Interviewer: The target is the MHD1 domain of the uncharacterized Schizosaccharomyces pombe protein C11E3.02c: KDMLEIYSDLKQMIHVLQEYHNEEYRIGSFEGFFQPFIDSWLDNVEASAEQWFLRSLEKDNFDENSSEGQYSSSIVDLFHAFHQAFRTLEGFEWEDDLANARFFTRFFRVIYIVLSKYTQWT

The starting binder is a nanobody, numbered sequentially along its chain: EVQLVESGGGLVQPGGSLRLSCAASGFTFSDANLSWVRQAPGKGLEWIGEINTTGTTKYNPSLKSLVTISRDNSKNTLYLQMNSLRAEDTATYYCTALDFGGGDSYTFRFYWGQGTTVTVSS

Co-folded model of the target and the binder:
């Protein structure tokens, strides 16, 4: 089961418990438990984006004579991947604003690093 | 079918050491970041640490001096070495995996084991 699905199910259950039991449950420590997993995922996104970009650059240089638009195809795929990752992170709907800000800041830093490398190589 | 099966739990005296194993199947083990988590009776989940695809580890700072995580990709096995065990280390220990699918994906699958119980008692 996807980590996002597990998190969403548990978050929904905690809200139901708070409503019916009139008790205050701390969702923040639950979110803190998932923080290292999201950081691990973002580490992999950064590493994968760099390697995918490097392989795409080698492929584009090798295939440029055989196919128009190889760079634009690689850019479209890259932006699609960033969009999907953004939707995933947005779907957590963190209630802890500080944790939410850290995740999006980390995510945008990864995007910036990858795009900066891309513009340097083109 | 994905499986993560923990083993090596049991009764151990305070000050003792224990090595837990997690046997994995159903996914490409070498493409996954692996983690250990634990849950003491009546307590929340606590992240212990992770080991990424290149063998780099990160640990919960409160446990760093007590634990060592390693992996053997040839045996599809994750290990947790625990030393100087205390009563508060009594918990069910779970193996988890973030499976990135080995390629172009910026998404992941999250796998969770059934757990193995460690009891530290004099």
């Amino acid at each position: 089961k996807d980590m996002l699905e597990i998190y969403s199910d548990l978050k929904q259950m905690i809200h139901v418990l708070q409503e019916y039991h009139n008790e205050e449950y701390r969702i923040g420590s639950f979110e803190g438990f998932f923080q290292p997993f999201i950081d691990s995922w973002l580490d992999n996104v950064e590493a994968s984006a760099e390697q995918w970009f490097l392989r795409s650059l080698e492929k584009d240089n090798f295939d440029e004579n055989s196919s128009e638009g190889q760079y634009s195809s690689s850019i479209v795929d890259l932006f699609h991947a960033f969009h999907q990752a953004f939707r995933t992170l947005e779907g957590f709907e963190w209630e802890d604003d500080l944790a939410n800000a850290r995740f999006f800041t980390r995510f945008f830093r990864v995007i910036y690093i990858v795009l900066s490398k891309y513009t340097q190589w083109t | 079918e994905v499986q993560l099966v923990e083993s090596g739990g049991g009764l151990v005296q305070p000050g003792g050491s224990l090595r837990l194993s997690c046997a994995a199947s159903g996914f490409t083990f070498s493409d996954a970041n692996l983690s250990w988590v634990r849950q003491a009776p009546g307590k929340g989940l606590e992240w212990i640490g992770e080991i990424n695809t290149t063998g780099t580890t990160k640990y919960n700072p409160s446990l760093k001096s007590l634990v060592t995580i390693s992996r053997d990709n040839s045996k599809n096995t994750l290990y947790l070495q625990m030393n100087s065990l205390r009563a508060e280390d009594t918990a069910t220990y779970y193996c988890t995996a973030l499976d990135f699918g080995g390629g172009d994906s910026y998404t992941f699958r999250f796998y969770w084991g059934q757990g193995t119980t460690v009891t530290v008692s004099s």

How does it sit?

Designer: Every structure here is predicted, and every effect comes from comparing computed interfaces, not from measurement. The binder's framework residues V37, L45, W47 and W112 cover target F33, P36 and F37. In CDR2, E50 hydrogen-bonds to target S40 and K58 pairs with target D43. CDR3 reaches target M3, I6, F37, W41, N44 and A81. This is our template until a mutant beats it.

Interviewer: Binder T107, in CDR3, grazes target W41. Does T to Y at position 107 weaken binding?

Designer: No, predicted binding looks unaffected. The tyrosine rests against target K1 and I6, but the added contact brings no clear benefit, so threonine stays.

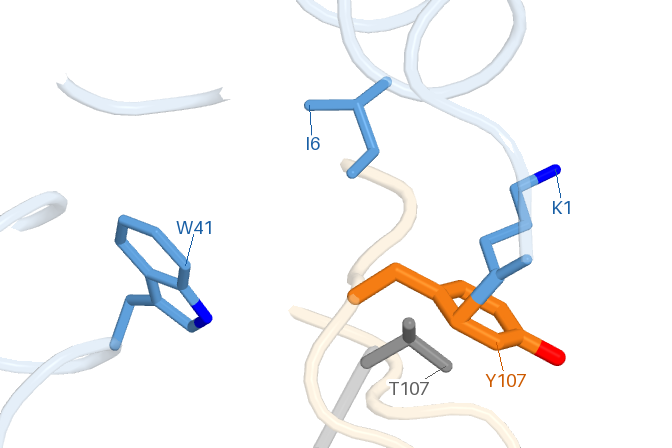
T to Y at position 107 with target K1, I6 and W41; the old side chain is gray, the new one orange and target residues blue. Here and below, any dashes link polar atoms that lie close in one sampled model; the discussion ignores those that don't recur across predictions.

Interviewer: Binder F110, also in CDR3, lies against target M3, I6 and F37. Would F to D at position 110 outcompete the template?

Designer: No, it is predicted to lose badly, and the binder cannot be placed reliably. A charged group is probably costly in that greasy patch.

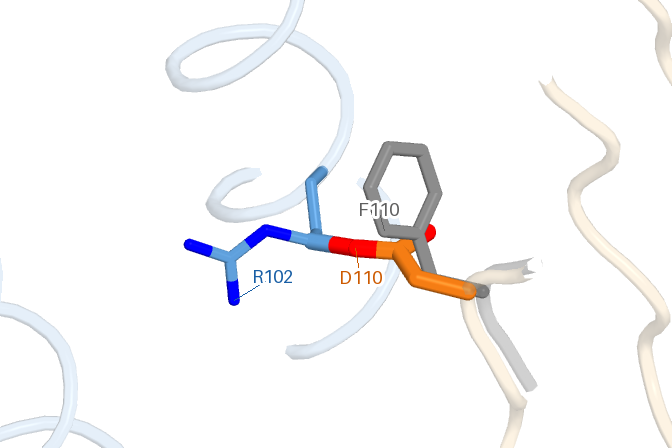
F to D at position 110 with target R102, the old binder superimposed on the new pose.

Interviewer: In CDR1, binder N33 hydrogen-bonds to target S40. Does N to A at position 33 impair binding?

Designer: No, modelled binding is left intact. Alanine only brushes S40, suggesting that this hydrogen bond is dispensable. The template is unchanged.

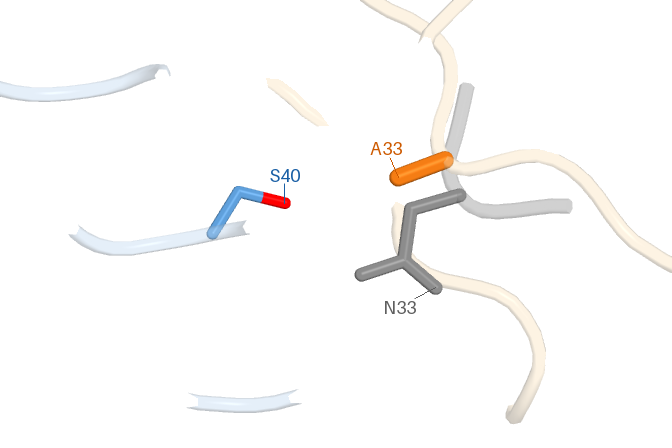
N to A at position 33 with target S40.

Interviewer: Binder Y106, in CDR3, touches target A81 and bonds through its backbone to target W41. Does Y to F at position 106 make a better binder?

Designer: Yes, a far better one in the prediction, and it becomes the template. The binder shifts, keeping the backbone bond, and the ring settles among target V45, S48, A49, W52, L78, A81, F82 and A85. Removing the hydroxyl probably lets it enter this largely nonpolar pocket without burying a polar group.

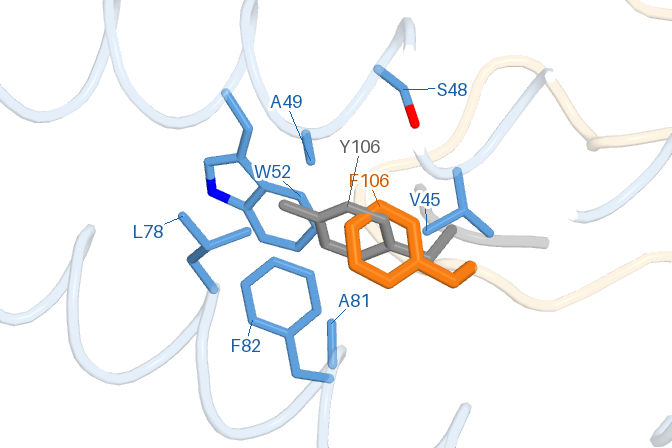
Y to F at position 106 with target V45, S48, A49, W52, L78, A81 and F82.

Interviewer: Binder F110 now contacts target I6 and F37. Does F to I at position 110 weaken binding?

Designer: Yes, it is predicted to. Isoleucine touches target M3 and F37, the binder moves, and its F100 loses target W41. Being hydrophobic seems insufficient here; the broad ring may fit better.

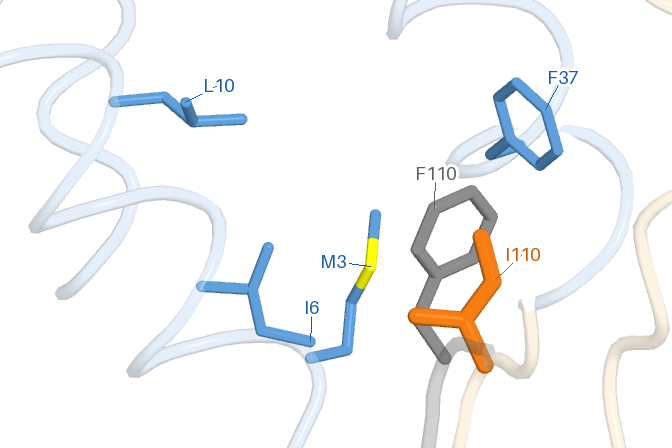
F to I at position 110 with target M3, I6, L10 and F37.

Interviewer: Binder F106 occupies the pocket around target W52 and F82. Would F to I at position 106 outcompete the template?

Designer: No, it would be expected to lose. In a shifted pose, isoleucine keeps target V45, W52 and F82 and picks up M3 and I6, but leaves the rest of the pocket. A shorter, branched side chain probably fills it poorly.

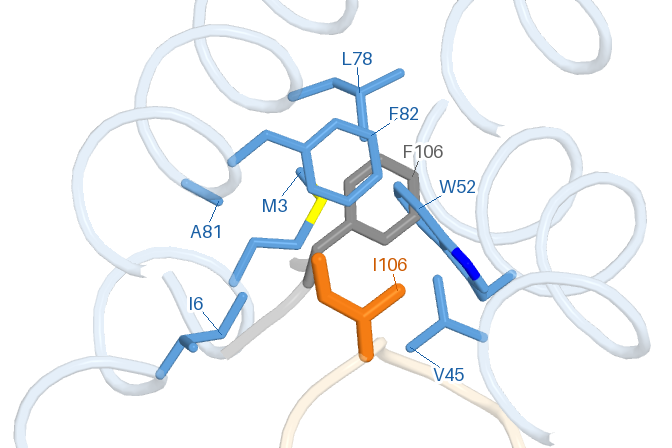
F to I at position 106 with target M3, I6, V45, W52, L78, A81 and F82.

Interviewer: Binder F100, in CDR3, leans on target W41 and N44. Does F to L at position 100 impair binding?

Designer: Yes, computed binding is impaired. The binder repositions and leucine retains only N44, so the aromatic contact with W41 probably matters.

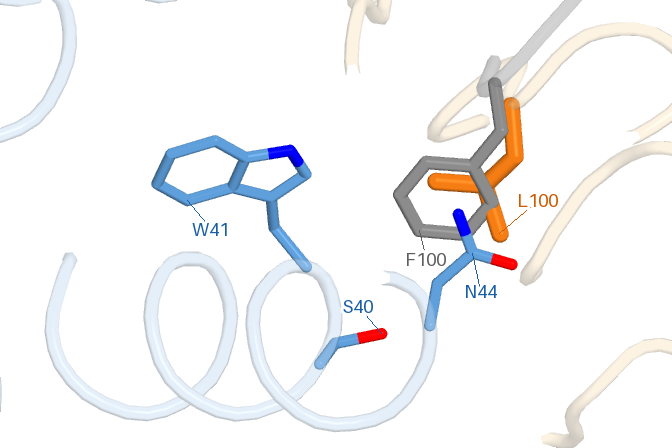
F to L at position 100 with target S40, W41 and N44.

Interviewer: In this template, binder T107 has no consistent target contact. Does T to Y at position 107 make a better binder here?

Designer: No, a poorer one by prediction. Tyrosine merely skims target M3, W41 and Q84, while binder S35 loses target F37 and the framework gains other contacts. The cause is unclear, but a change tolerated in one template can evidently hurt in another.

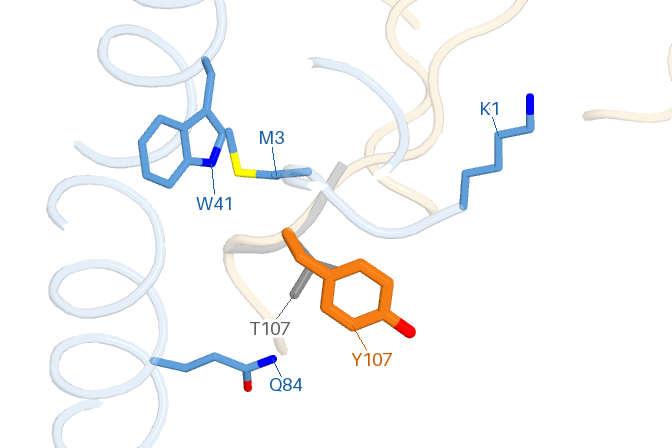
T to Y at position 107 with target K1, M3, W41 and Q84.

Interviewer: Binder D104, in CDR3, rests on target W52. Does D to G at position 104 weaken binding?

Designer: No, predicted binding looks much the same, although the pose moves and glycine hardly reaches W52. That contact probably contributes little. Aspartate stays.

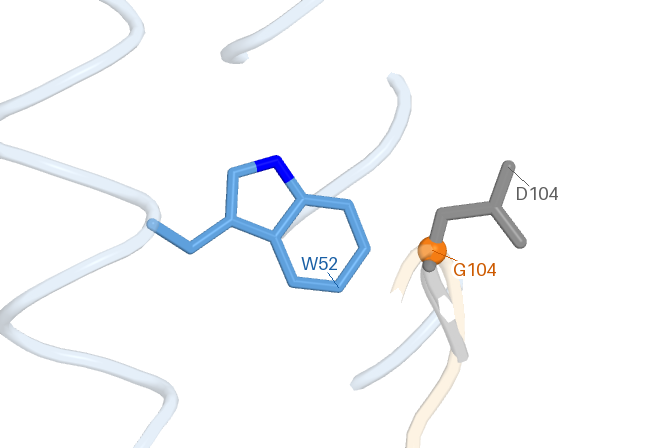
D to G at position 104 with target W52.

Interviewer: Binder F108, in CDR3, sits against target M3 and W41. Would F to L at position 108 outcompete the template?

Designer: No, it is expected to lose. Leucine keeps both contacts, and the shifted binder gains backbone hydrogen bonds, including ones to target M3 and K1. The contacts don't explain the loss.

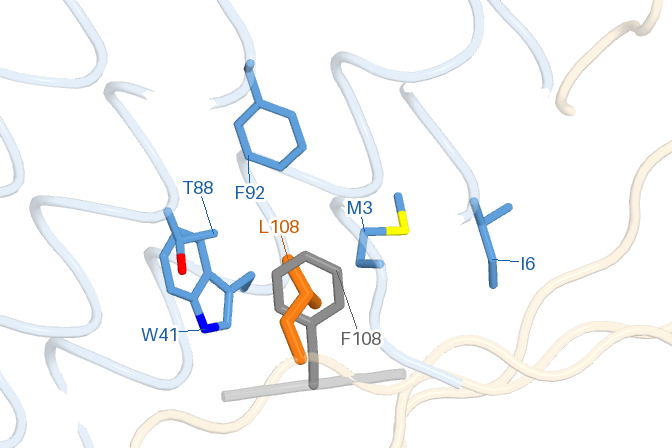
F to L at position 108 with target M3, I6, W41, T88 and F92.

Interviewer: Take that same phenylalanine, against target M3 and W41. Does F to A at position 108 impair binding?

Designer: No, predicted binding improves slightly, and this becomes the template. Alanine gives up the packing, but its backbone bonds to that of target M3, and binder F110 does likewise with target K1. A smaller side chain may let the chains meet more comfortably. Leucine makes those bonds too, so they alone cannot explain the gain.

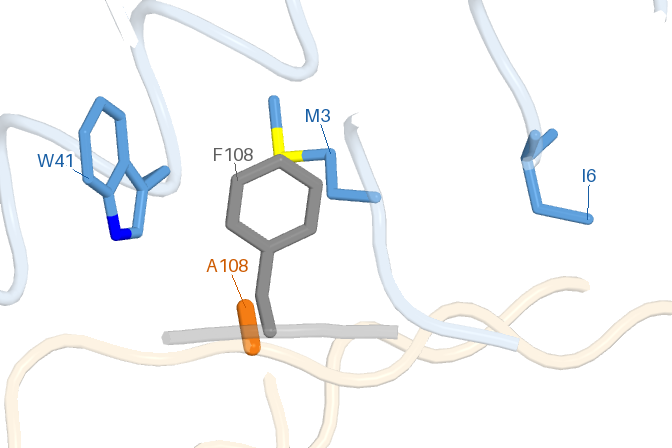
F to A at position 108 with target M3, I6 and W41.

Interviewer: Next door, binder R109 contacts target K1. Does R to S at position 109 make a better binder?

Designer: No, they are on par in the prediction. Serine just grazes target K1 and D2, while binder D104 gains salt bridges to target R55 and K59. The arginine seems inessential, but it stays.

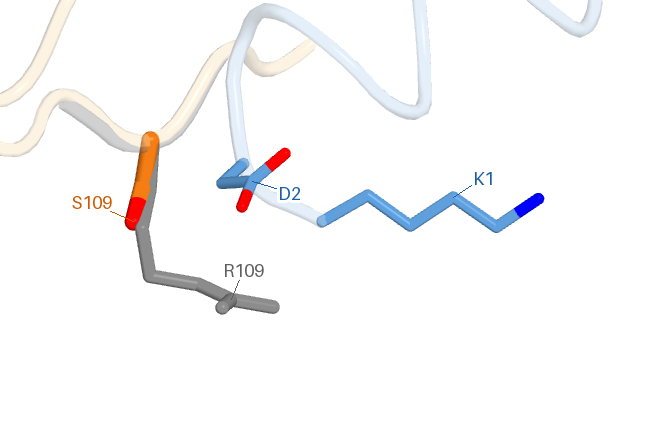
R to S at position 109 with target K1 and D2.

Interviewer: Binder A108 has only its backbone bond to target M3. Does A to D at position 108 weaken binding?

Designer: No, it slightly strengthens predicted binding, and the change joins the template. Aspartate contacts target D2, M3 and W41 and hydrogen-bonds to the M3 backbone, while binder D104 pairs with target R55. A short hydrogen-bond acceptor plausibly suits the exposed backbone at the start of this target helix.

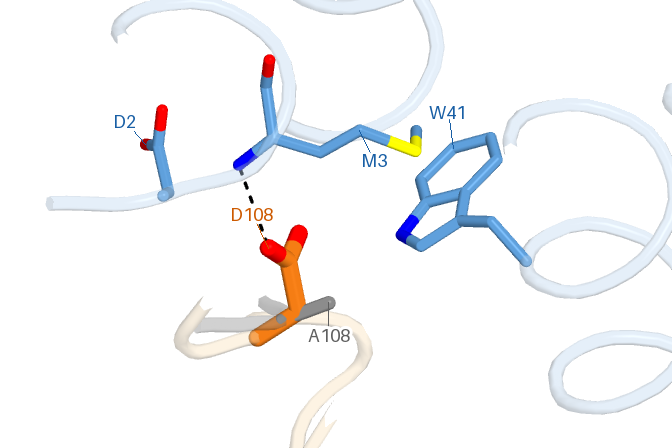
A to D at position 108 with target D2, M3 and W41.

Interviewer: Binder F106 is surrounded by target V45, A49, W52, L78, A81, F82 and A85. Would F to W at position 106 outcompete the template?

Designer: No, the prediction has it losing. Tryptophan keeps most of those neighbours but trades target L78 for S48, and binder D104 loses its salt bridge. The larger ring may not seat as well.

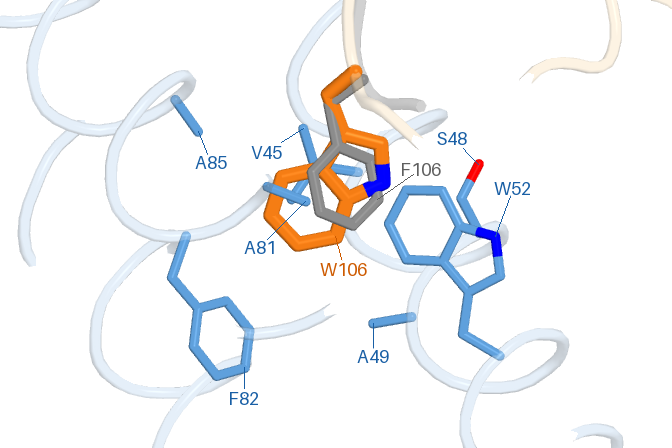
F to W at position 106 with target V45, S48, A49, W52, A81, F82 and A85.

Interviewer: In this template, binder D104 touches target W52 and forms a salt bridge with target R55. Does D to G at position 104 impair binding now?

Designer: No, computed binding is left intact. Glycine loses the bridge and scarcely meets W52, while binder K43 pairs with target E24. Either the lost bridge is worth little or new contacts compensate. The template stands.

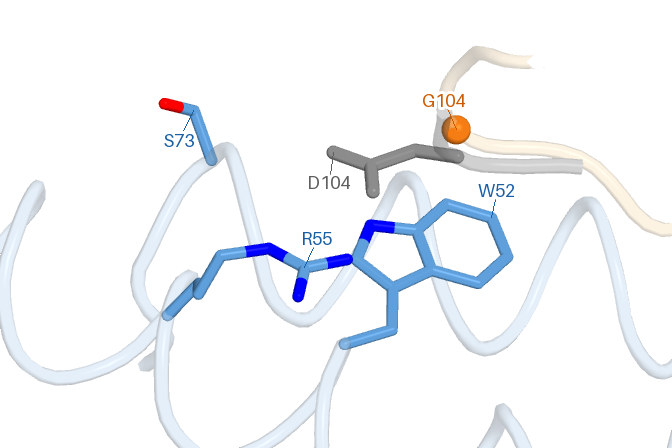
D to G at position 104 with target W52, R55 and S73.

Interviewer: Which design is best overall?

Designer: The one with Y to F at position 106 and F to D at position 108, reached through alanine. Its interface is confidently modelled, and it is predicted to bind far better than the start: EVQLVESGGGLVQPGGSLRLSCAASGFTFSDANLSWVRQAPGKGLEWIGEINTTGTTKYNPSLKSLVTISRDNSKNTLYLQMNSLRAEDTATYYCTALDFGGGDSFTDRFYWGQGTTVTVSS

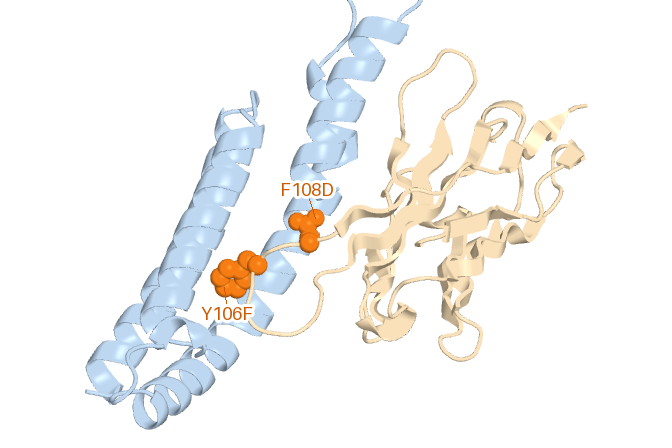
The whole final complex, with the target pale blue, the binder pale orange and side chains that differ from the start as orange spheres.

Interviewer: What does this target want from a binder?

Designer: Above all, the predictions favor phenylalanine at binder position 106, in the pocket around target W52 and F82. They also favor phenylalanine at 100, against target W41, and at 110, against target M3, I6 and F37. At 108 they mildly prefer a short side chain, especially aspartate bonding to the target backbone. The framework covering target F33 and F37 and the polar CDR2 contacts persist, though no mutant tests them. Binder positions 33, 104 and 109 tolerate the smaller residues tried.

The predictions advise against tyrosine, isoleucine or tryptophan at 106, leucine at 100 or 108, tyrosine at 107 once F106 is in place, and isoleucine or, especially, aspartate at 110.